Scientist: The target is a heavy metal resistance protein from Burkholderiales, or possibly one domain of it: MHPSILFTALLSGPILVTAPSAALAQHAAHHPSVAPERATPYAGMQGRDIKALSPQQVADLREGKGMSLALAAELNGFPGPSHVLELADALGLSAEQRARTQQLLEQMKAQARTLGAEVIAAEGRLDALFKEHRVSRDNLLAATLQVANAQGQLRAAHLEYHLSMSELLTARQIAVYNQLRGY

The starting design is a 71-residue minibinder: MTLELTPEEERQARAVARYIVRAVREGRGTPRMRVLAEAARRLLAIDDDGDDDDPDRREDLSEIYRYITEQ

In silico complex, binder last:
Amino acid sequence: MHPSILFTALLSGPILVTAPSAALAQHAAHHPSVAPERATPYAGMQGRDIKALSPQQVADLREGKGMSLALAAELNGFPGPSHVLELADALGLSAEQRARTQQLLEQMKAQARTLGAEVIAAEGRLDALFKEHRVSRDNLLAATLQVANAQGQLRAAHLEYHLSMSELLTARQIAVYNQLRGY
Amino acid sequence: MTLELTPEEERQARAVARYIVRAVREGRGTPRMRVLAEAARRLLAIDDDGDDDDPDRREDLSEIYRYITEQ
Repeated sequence: MHPSILFTALLSGPILVTAPSAALAQHAAHHPSVAPERATPYAGMQGRDIKALSPQQVADLREGKGMSLALAAELNGFPGPSHVLELADALGLSAEQRARTQQLLEQMKAQARTLGAEVIAAEGRLDALFKEHRVSRDNLLAATLQVANAQGQLRAAHLEYHLSMSELLTARQIAVYNQLRGY
Repeated sequence: MTLELTPEEERQARAVARYIVRAVREGRGTPRMRVLAEAARRLLAIDDDGDDDDPDRREDLSEIYRYITEQ
């Protein structure tokens, strides 16, 4: 029973009944374990091997996945080997272009796996400084710069294959690529 | 305006038509692809019939091929 209708259901309607919500909010002030909804955004993440990397991020780094590292190229008119290969027929790739694109994709994956392992190792070393209570201001800076360098090399490797891909494709093939991708 | 396409250009147009239908079905088609989707579906539905003189088929091929050449 709704309005053309509503009455018995009214018992459900009114009222009333949300007092428990107020009680929960009150507890946040007096109980160390009580936080209003979602007040602990990192809870559960303390069980990770490397606290700053999710298991999925570790897997993606180990597998050489793209991880959005090449968006600066992809979204500014520099296609990458993976999607170019998927669109090979629609782009009219020659046999030579297709073979070279496959080679670039394989090389990119192999290099990304190697450099991804370096990112994991650098993050692991930073995590260990804190986990083992060995951190100092000097070794903190050194460890964070090693992470940044590993991340920079991985990103550069992904971006460089977009440069190689753009040298291989004609301007018309690049235009068709961007049109089909919706860019 | 019906284009006279080479066999290779027709293969390319069919590959583009397959991509358009897939992209629209998956909810990632551009507005232009959604407009072209019916022509792409018609083109693909006439598989091995082999009627190269069908005006509707030739117009659908031309429309799809023009989509990738007249950005």

Where do they meet?

Colleague: At a largely helical site formed by the target's residues 86 to 92 and 172 to 182, so any number below 86 here belongs to the binder. The binder's first helix lies against Leu87, Asp89, Ala90 and Leu180, its second reaches Leu180, and its third meets Val176 and Gln179. All structures and outcomes are computed, with effects judged by comparing modelled interfaces, so actual binding is unknown.

Scientist: What happens with A15G and V16A in the first helix?

Colleague: Predicted affinity is higher, and this becomes the baseline. Gly15 only grazes Asp89 and Ala90, where alanine packed, and position 16 trades Ala90 for Leu180. Arg18 gains a salt bridge to Asp89, while Tyr19 gains Glu86 but loses its hydrogen bond to Leu180's backbone. The helix may be settling differently, though this design cannot separate the mutations.

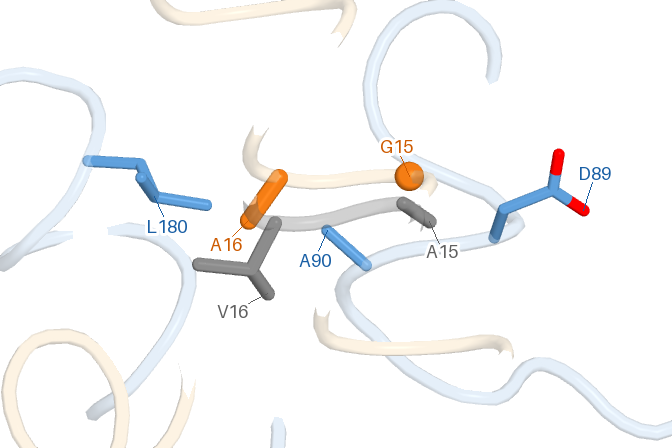
A15G and V16A near the target's Asp89, Ala90 and Leu180, with old side chains gray, new ones orange and target residues blue. Here and below, any dashes link polar atoms that lie close in one sampled model; a bond that most other predictions lack is treated as absent in the text.

Scientist: And I68S with T69E, in the third helix?

Colleague: Computed binding goes down sharply, and no reliable complex emerges. In the baseline, Ile68 rests on Val176 and Leu180, while Thr69 only brushes Arg172. A small, polar serine would cover that hydrophobic patch poorly, which is my suspicion, but the glutamate could contribute.

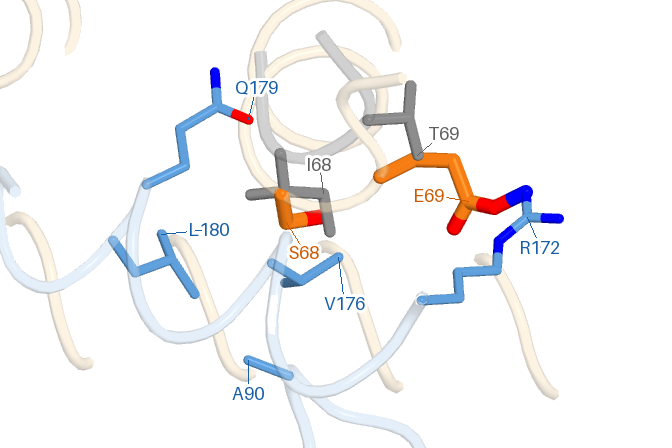
I68S and T69E with the target's Arg172, Val176 and Leu180.

Scientist: What about G15A alone?

Colleague: Predicted affinity hardly moves, so Gly15 stays. Alanine packs against Asp89 and Ala90 again, but Arg18's salt bridge goes, as do Tyr19's contacts with Glu86 and Arg181. Since either residue serves here, the earlier gain probably owes more to V16A.

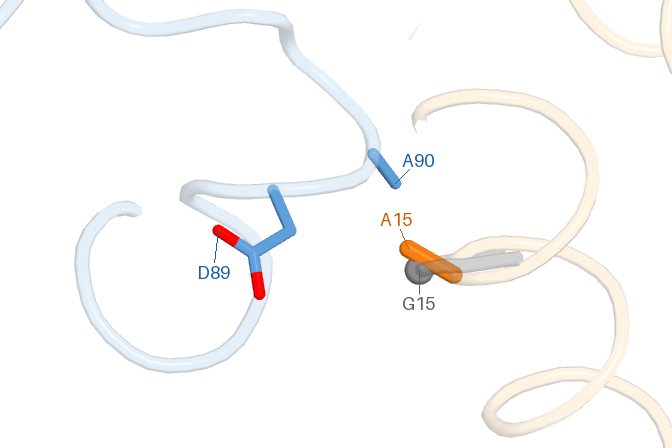
G15A beside the target's Asp89 and Ala90.

Scientist: How do Q12E and I20M fare in the first helix?

Colleague: They are expected to reduce affinity. Glu12 keeps glutamine's packing on Ala90 and Gly92 and adds a salt bridge to Arg172, but loses the hydrogen bond to Ala90's backbone. Met20 meets Leu180 as isoleucine did. Either mutation could be responsible, and a new salt bridge evidently guarantees nothing.

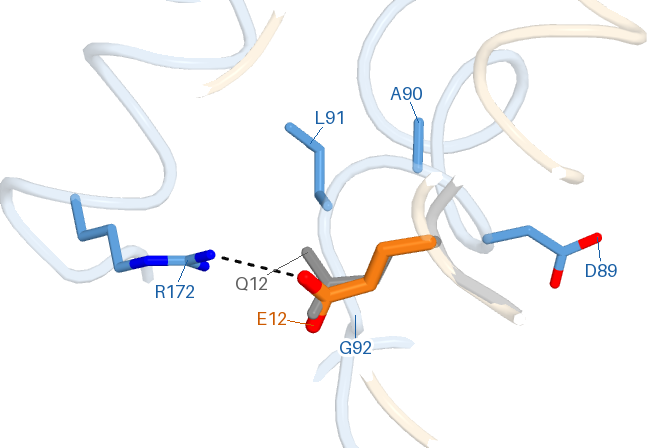
Q12E near the target's Ala90, Gly92 and Arg172.

Scientist: Suppose we take A16L and R18L.

Colleague: Computed binding stays about level, and the baseline stands. Leu16 reaches Ala90 as well as Leu180, whereas Leu18 gives up the salt bridge to Asp89. Tyr19 and Ile20 also come away from Leu180. Gains and losses may cancel, but position 16 apparently need not be small.

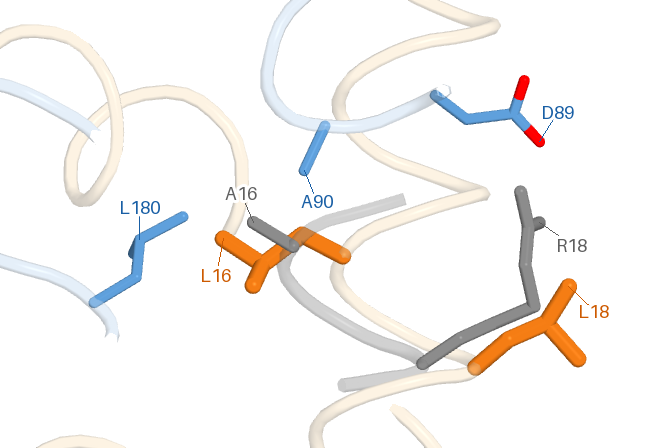
A16L and R18L with the target's Asp89, Ala90 and Leu180.

Scientist: What do Y19H and E70K do?

Colleague: The pair is predicted to impair binding. Tyr19 spans Glu86, Leu87 and Leu180 and hydrogen-bonds to Arg181. The shorter histidine keeps the leucines and bonds to Leu180's backbone, but misses Glu86 and Arg181. Arg22's salt bridge to Glu86 and Ile20's packing also go. Lys70 leans more on Gln179 than glutamate did, so the visible losses point toward position 19.

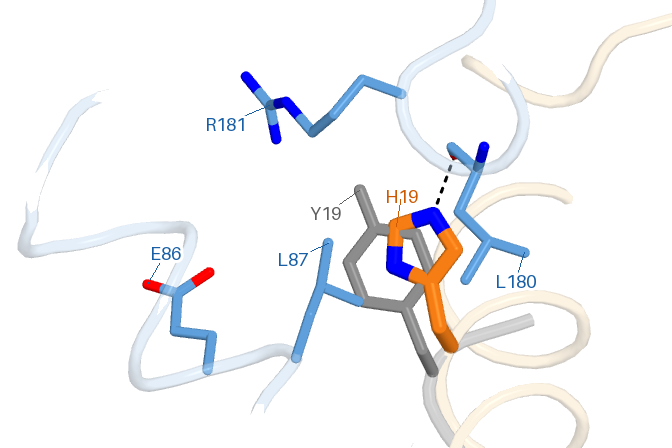
Y19H among the target's Glu86, Leu87, Leu180 and Arg181.

Scientist: And R22K in the first helix, with Q71V at the C-terminus?

Colleague: This combination is expected to enhance affinity, and both mutations enter the baseline. Lys22 preserves the salt bridge to Glu86. Gln71 had no stable partner in the previous baseline, whereas valine nestles against Ala175, Val176 and Gln179. That added nonpolar contact is the likelier cause, though it isn't isolated. The gain comes despite Gln12 and Tyr67 losing hydrogen bonds to the target's backbone.

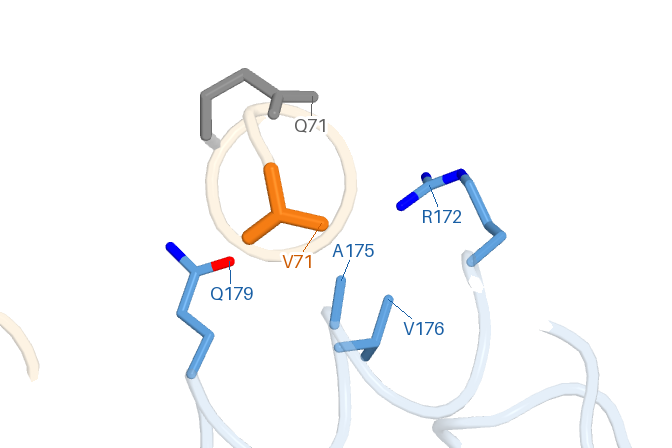
Q71V beside the target's Ala175, Val176 and Gln179.

Scientist: Does T69S matter?

Colleague: It is computed to be roughly neutral, so threonine remains. Both residues merely skim Arg172, suggesting that threonine's methyl group does little at this edge.

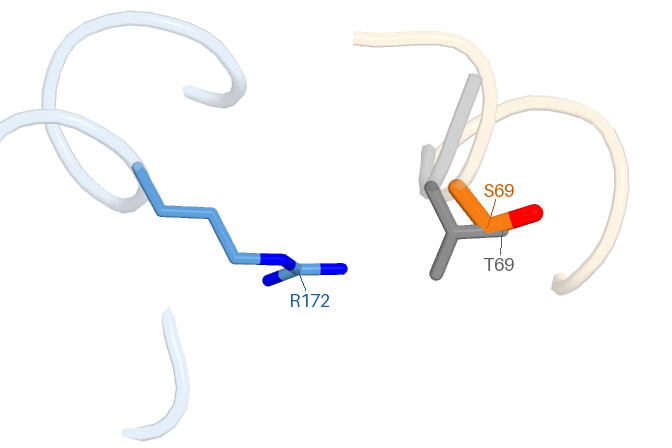
T69S near the target's Arg172.

Scientist: What of E8D together with Q12E?

Colleague: Predicted affinity is much lower. The binder shifts position, Asp8 loses glutamate's faint touch on Gly92, Glu12 retains Gly92 but leaves Ala90, and Arg11 leaves Asp89. Both designs containing Glu12 fare poorly, perhaps because a carboxylate is unwelcome near Asp89 and the backbone carbonyls, but each includes another mutation.

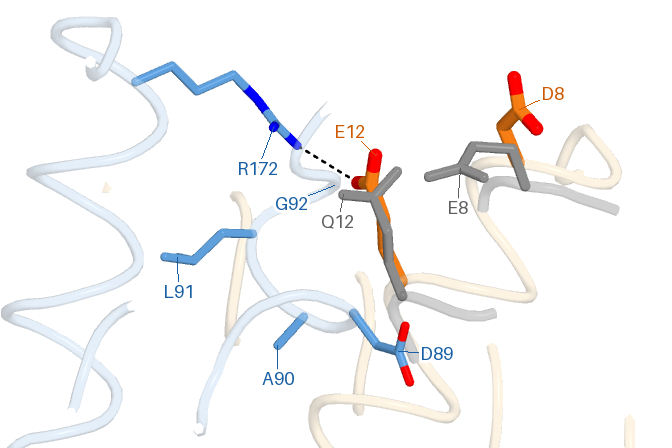
Q12E and E8D with the target's Asp89, Ala90 and Gly92.

Scientist: How about the aromatic swaps Y19F and Y67W?

Colleague: They are computed to be highly unfavorable, leaving no trustworthy placement for the binder. Phenylalanine lacks the hydroxyl that presumably links Tyr19 to Arg181. Tryptophan adds bulk where Tyr67 lies on Gln179 and bonds to it through its own backbone. Either could disrupt the fit.

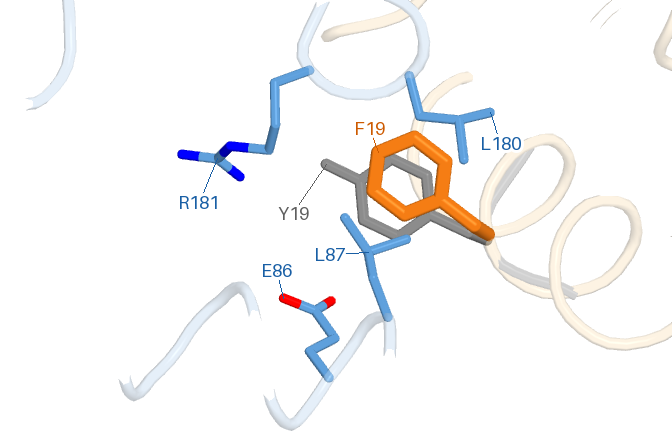
Y19F laid onto the baseline's pose, with the target's Glu86, Leu87, Leu180 and Arg181.

Scientist: And L61R, in the third helix?

Colleague: Computed binding goes down. Neither residue makes lasting contact with the target, so direct contacts don't explain it. Elsewhere, Ile20 leaves Leu180 and Thr30 leaves Gly182, although Gln12 regains its hydrogen bond. Arginine may disturb the binder's own packing.

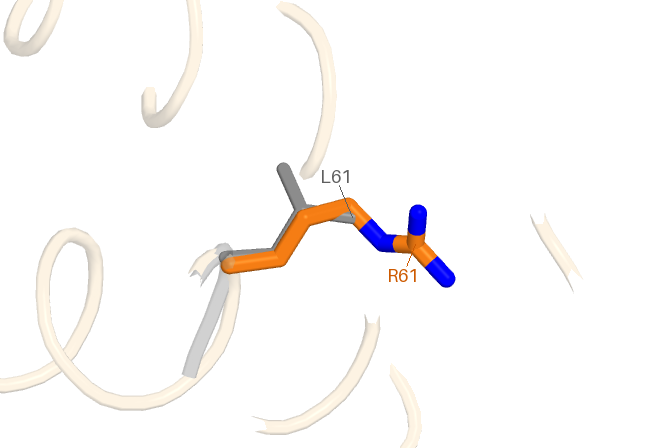
L61R, with no target residue close enough to be drawn.

Scientist: What if Y19F is paired with V71L?

Colleague: That is expected to reduce affinity greatly. Phe19 retains tyrosine's packing but not the bond to Arg181. Leu71 touches only Ala175, losing Val176 and Gln179, so the longer side chain seems a poorer fit. Ile20 and Arg11 lose their contacts too, and a new salt bridge from Arg28 to Glu86 does not compensate.

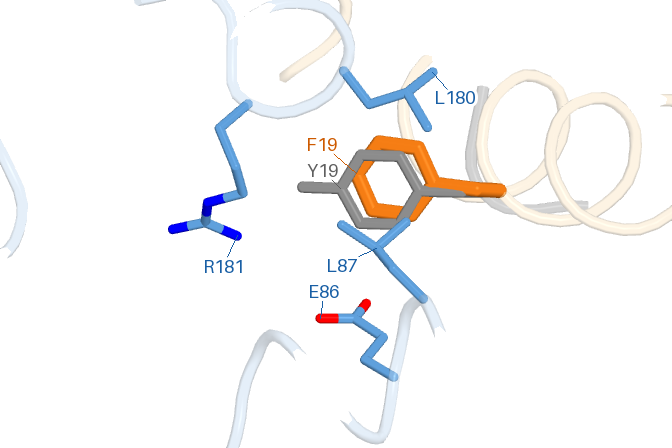
Y19F with the target's Glu86, Leu87, Leu180 and Arg181.

Scientist: And R18Y with Y19F?

Colleague: Predicted affinity is far lower. Tyr18 finds no steady replacement for the salt bridge to Asp89, and Phe19 again packs without bonding to Arg181. An earlier design lost that salt bridge at little net cost, while every Phe19 design suffers badly. I infer that the hydroxyl matters, although Y19F never appears alone.

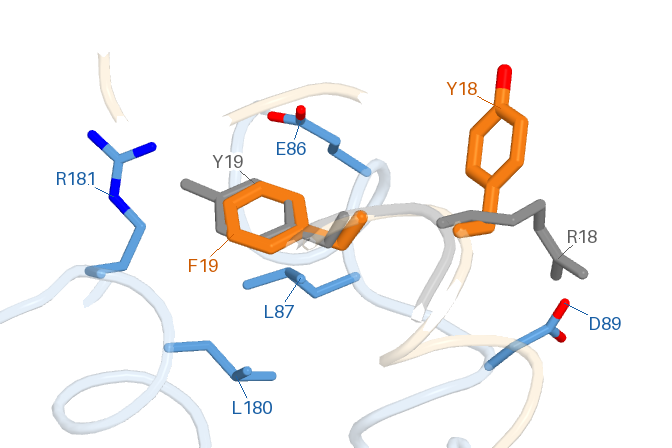
Y19F and R18Y near the target's Glu86, Asp89, Leu180 and Arg181.

Scientist: What does M33Q do in the second helix?

Colleague: It is predicted to improve binding, and it joins the baseline. Methionine only grazes Leu180, whereas glutamine hydrogen-bonds to that residue's backbone. Carbonyls at the end of a helix often lack partners, so an amide donor plausibly suits this spot. Thr30 loses Gly182, but the single mutation earns the credit.

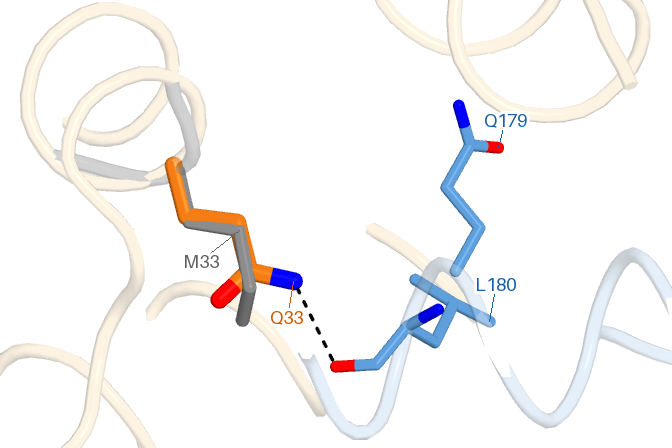
M33Q beside the target's Gln179 and Leu180.

Scientist: What about reversing a charge with E8K?

Colleague: Computed binding is essentially unchanged, so Glu8 is kept. Either side chain just brushes Gly92. Gln12 recovers its bond to Ala90 while Arg11 leaves Asp89. Charge seems to matter little at this peripheral position.

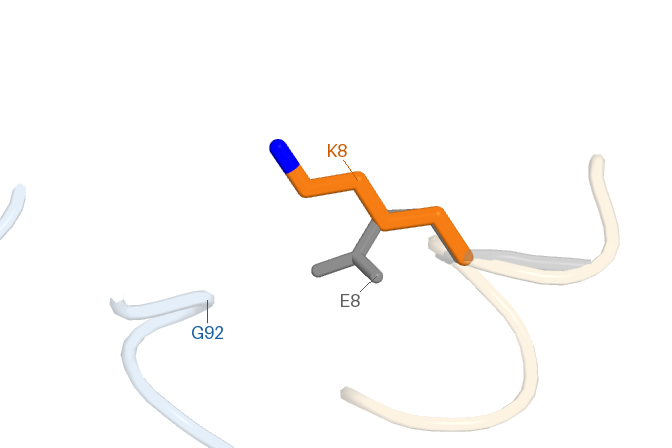
E8K near the target's Gly92.

Scientist: How do R11Y and Q33Y come out?

Colleague: They are predicted to impair binding severely, and the complex cannot be modelled with confidence. The mutations replace Arg11, which lies against the acidic Asp89, and Gln33, with its bond to Leu180's backbone. A rigid ring may fit poorly at either place, but I can't apportion the loss.

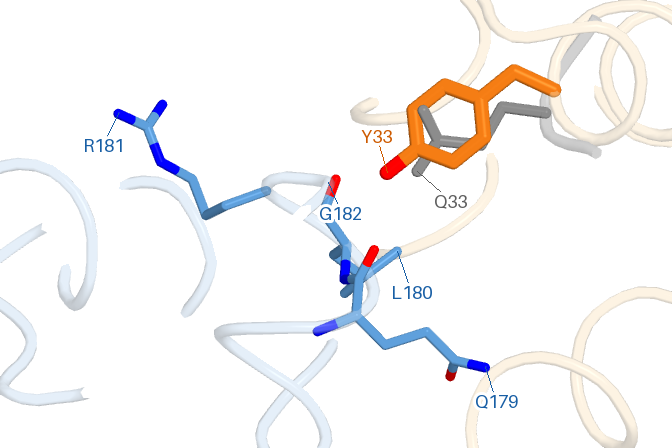
Q33Y laid onto the baseline's pose, near the target's Gln179, Leu180, Arg181 and Gly182.

Scientist: And G15S with Q33M?

Colleague: Computed binding goes down steeply. Ser15 packs against Asp89 and Ala90 and bonds to Ala90's backbone, but Arg11 leaves Asp89, Gln12 stops packing on Ala90, and Ala16 leaves Leu180. Met33 forfeits glutamine's hydrogen bond, undoing a predicted gain. Serine may add to the cost by displacing the first helix, despite new hydrogen bonds from Gln12 and Thr69.

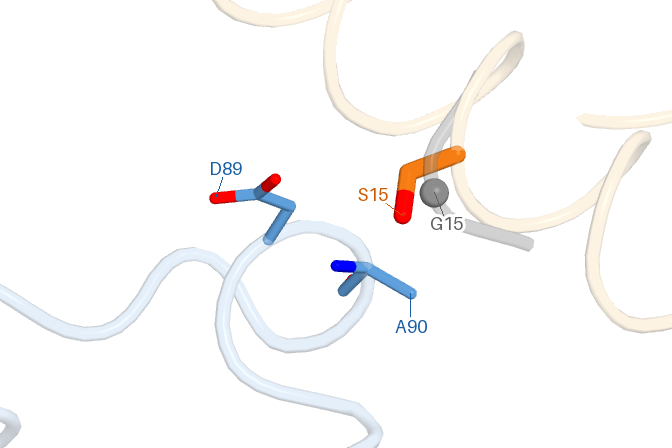
G15S against the target's Asp89 and Ala90.

Scientist: Which design is best overall?

Colleague: The one carrying A15G, V16A, R22K, M33Q and Q71V. Its interface is confidently modelled, and its predicted affinity is far higher than the starting design's.

Its sequence is: MTLELTPEEERQARGAARYIVKAVREGRGTPRQRVLAEAARRLLAIDDDGDDDDPDRREDLSEIYRYITEV

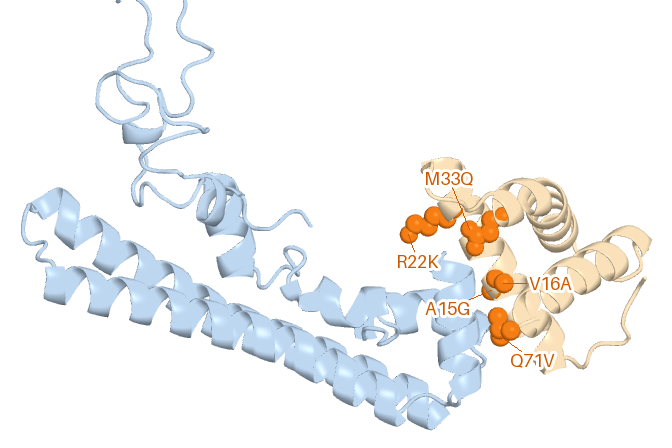
The final complex, with the target pale blue, the binder pale orange and side chains that differ from the start as orange spheres.

Scientist: So what does this target want from a binder?

Colleague: The predictions favor nonpolar cover on the target's Leu180 and Val176, supplied by the binder's Ala16, Tyr19, Ile20, Ile68 and a compact valine at 71. They favor glutamine at 33 to bond with Leu180's backbone, Tyr67 against Gln179, and neutral Gln12 over Ala90 and Gly92. Tyrosine is preferred at 19, although its bond to Arg181 is not evident in the final model. Arg11, Arg18 and Lys22 complement the acidic Asp89 and Glu86, though Arg18 looks replaceable. Position 15 accepts glycine or alanine, and positions 8 and 69 allow some variation.

They disfavor arginine at 61 and methionine in place of Gln33. From paired mutations, and so less certainly, they also argue against phenylalanine or histidine at 19, glutamate at 12, serine at 15 or 68, leucine at 71, and bulkier rings at 11, 33 or 67.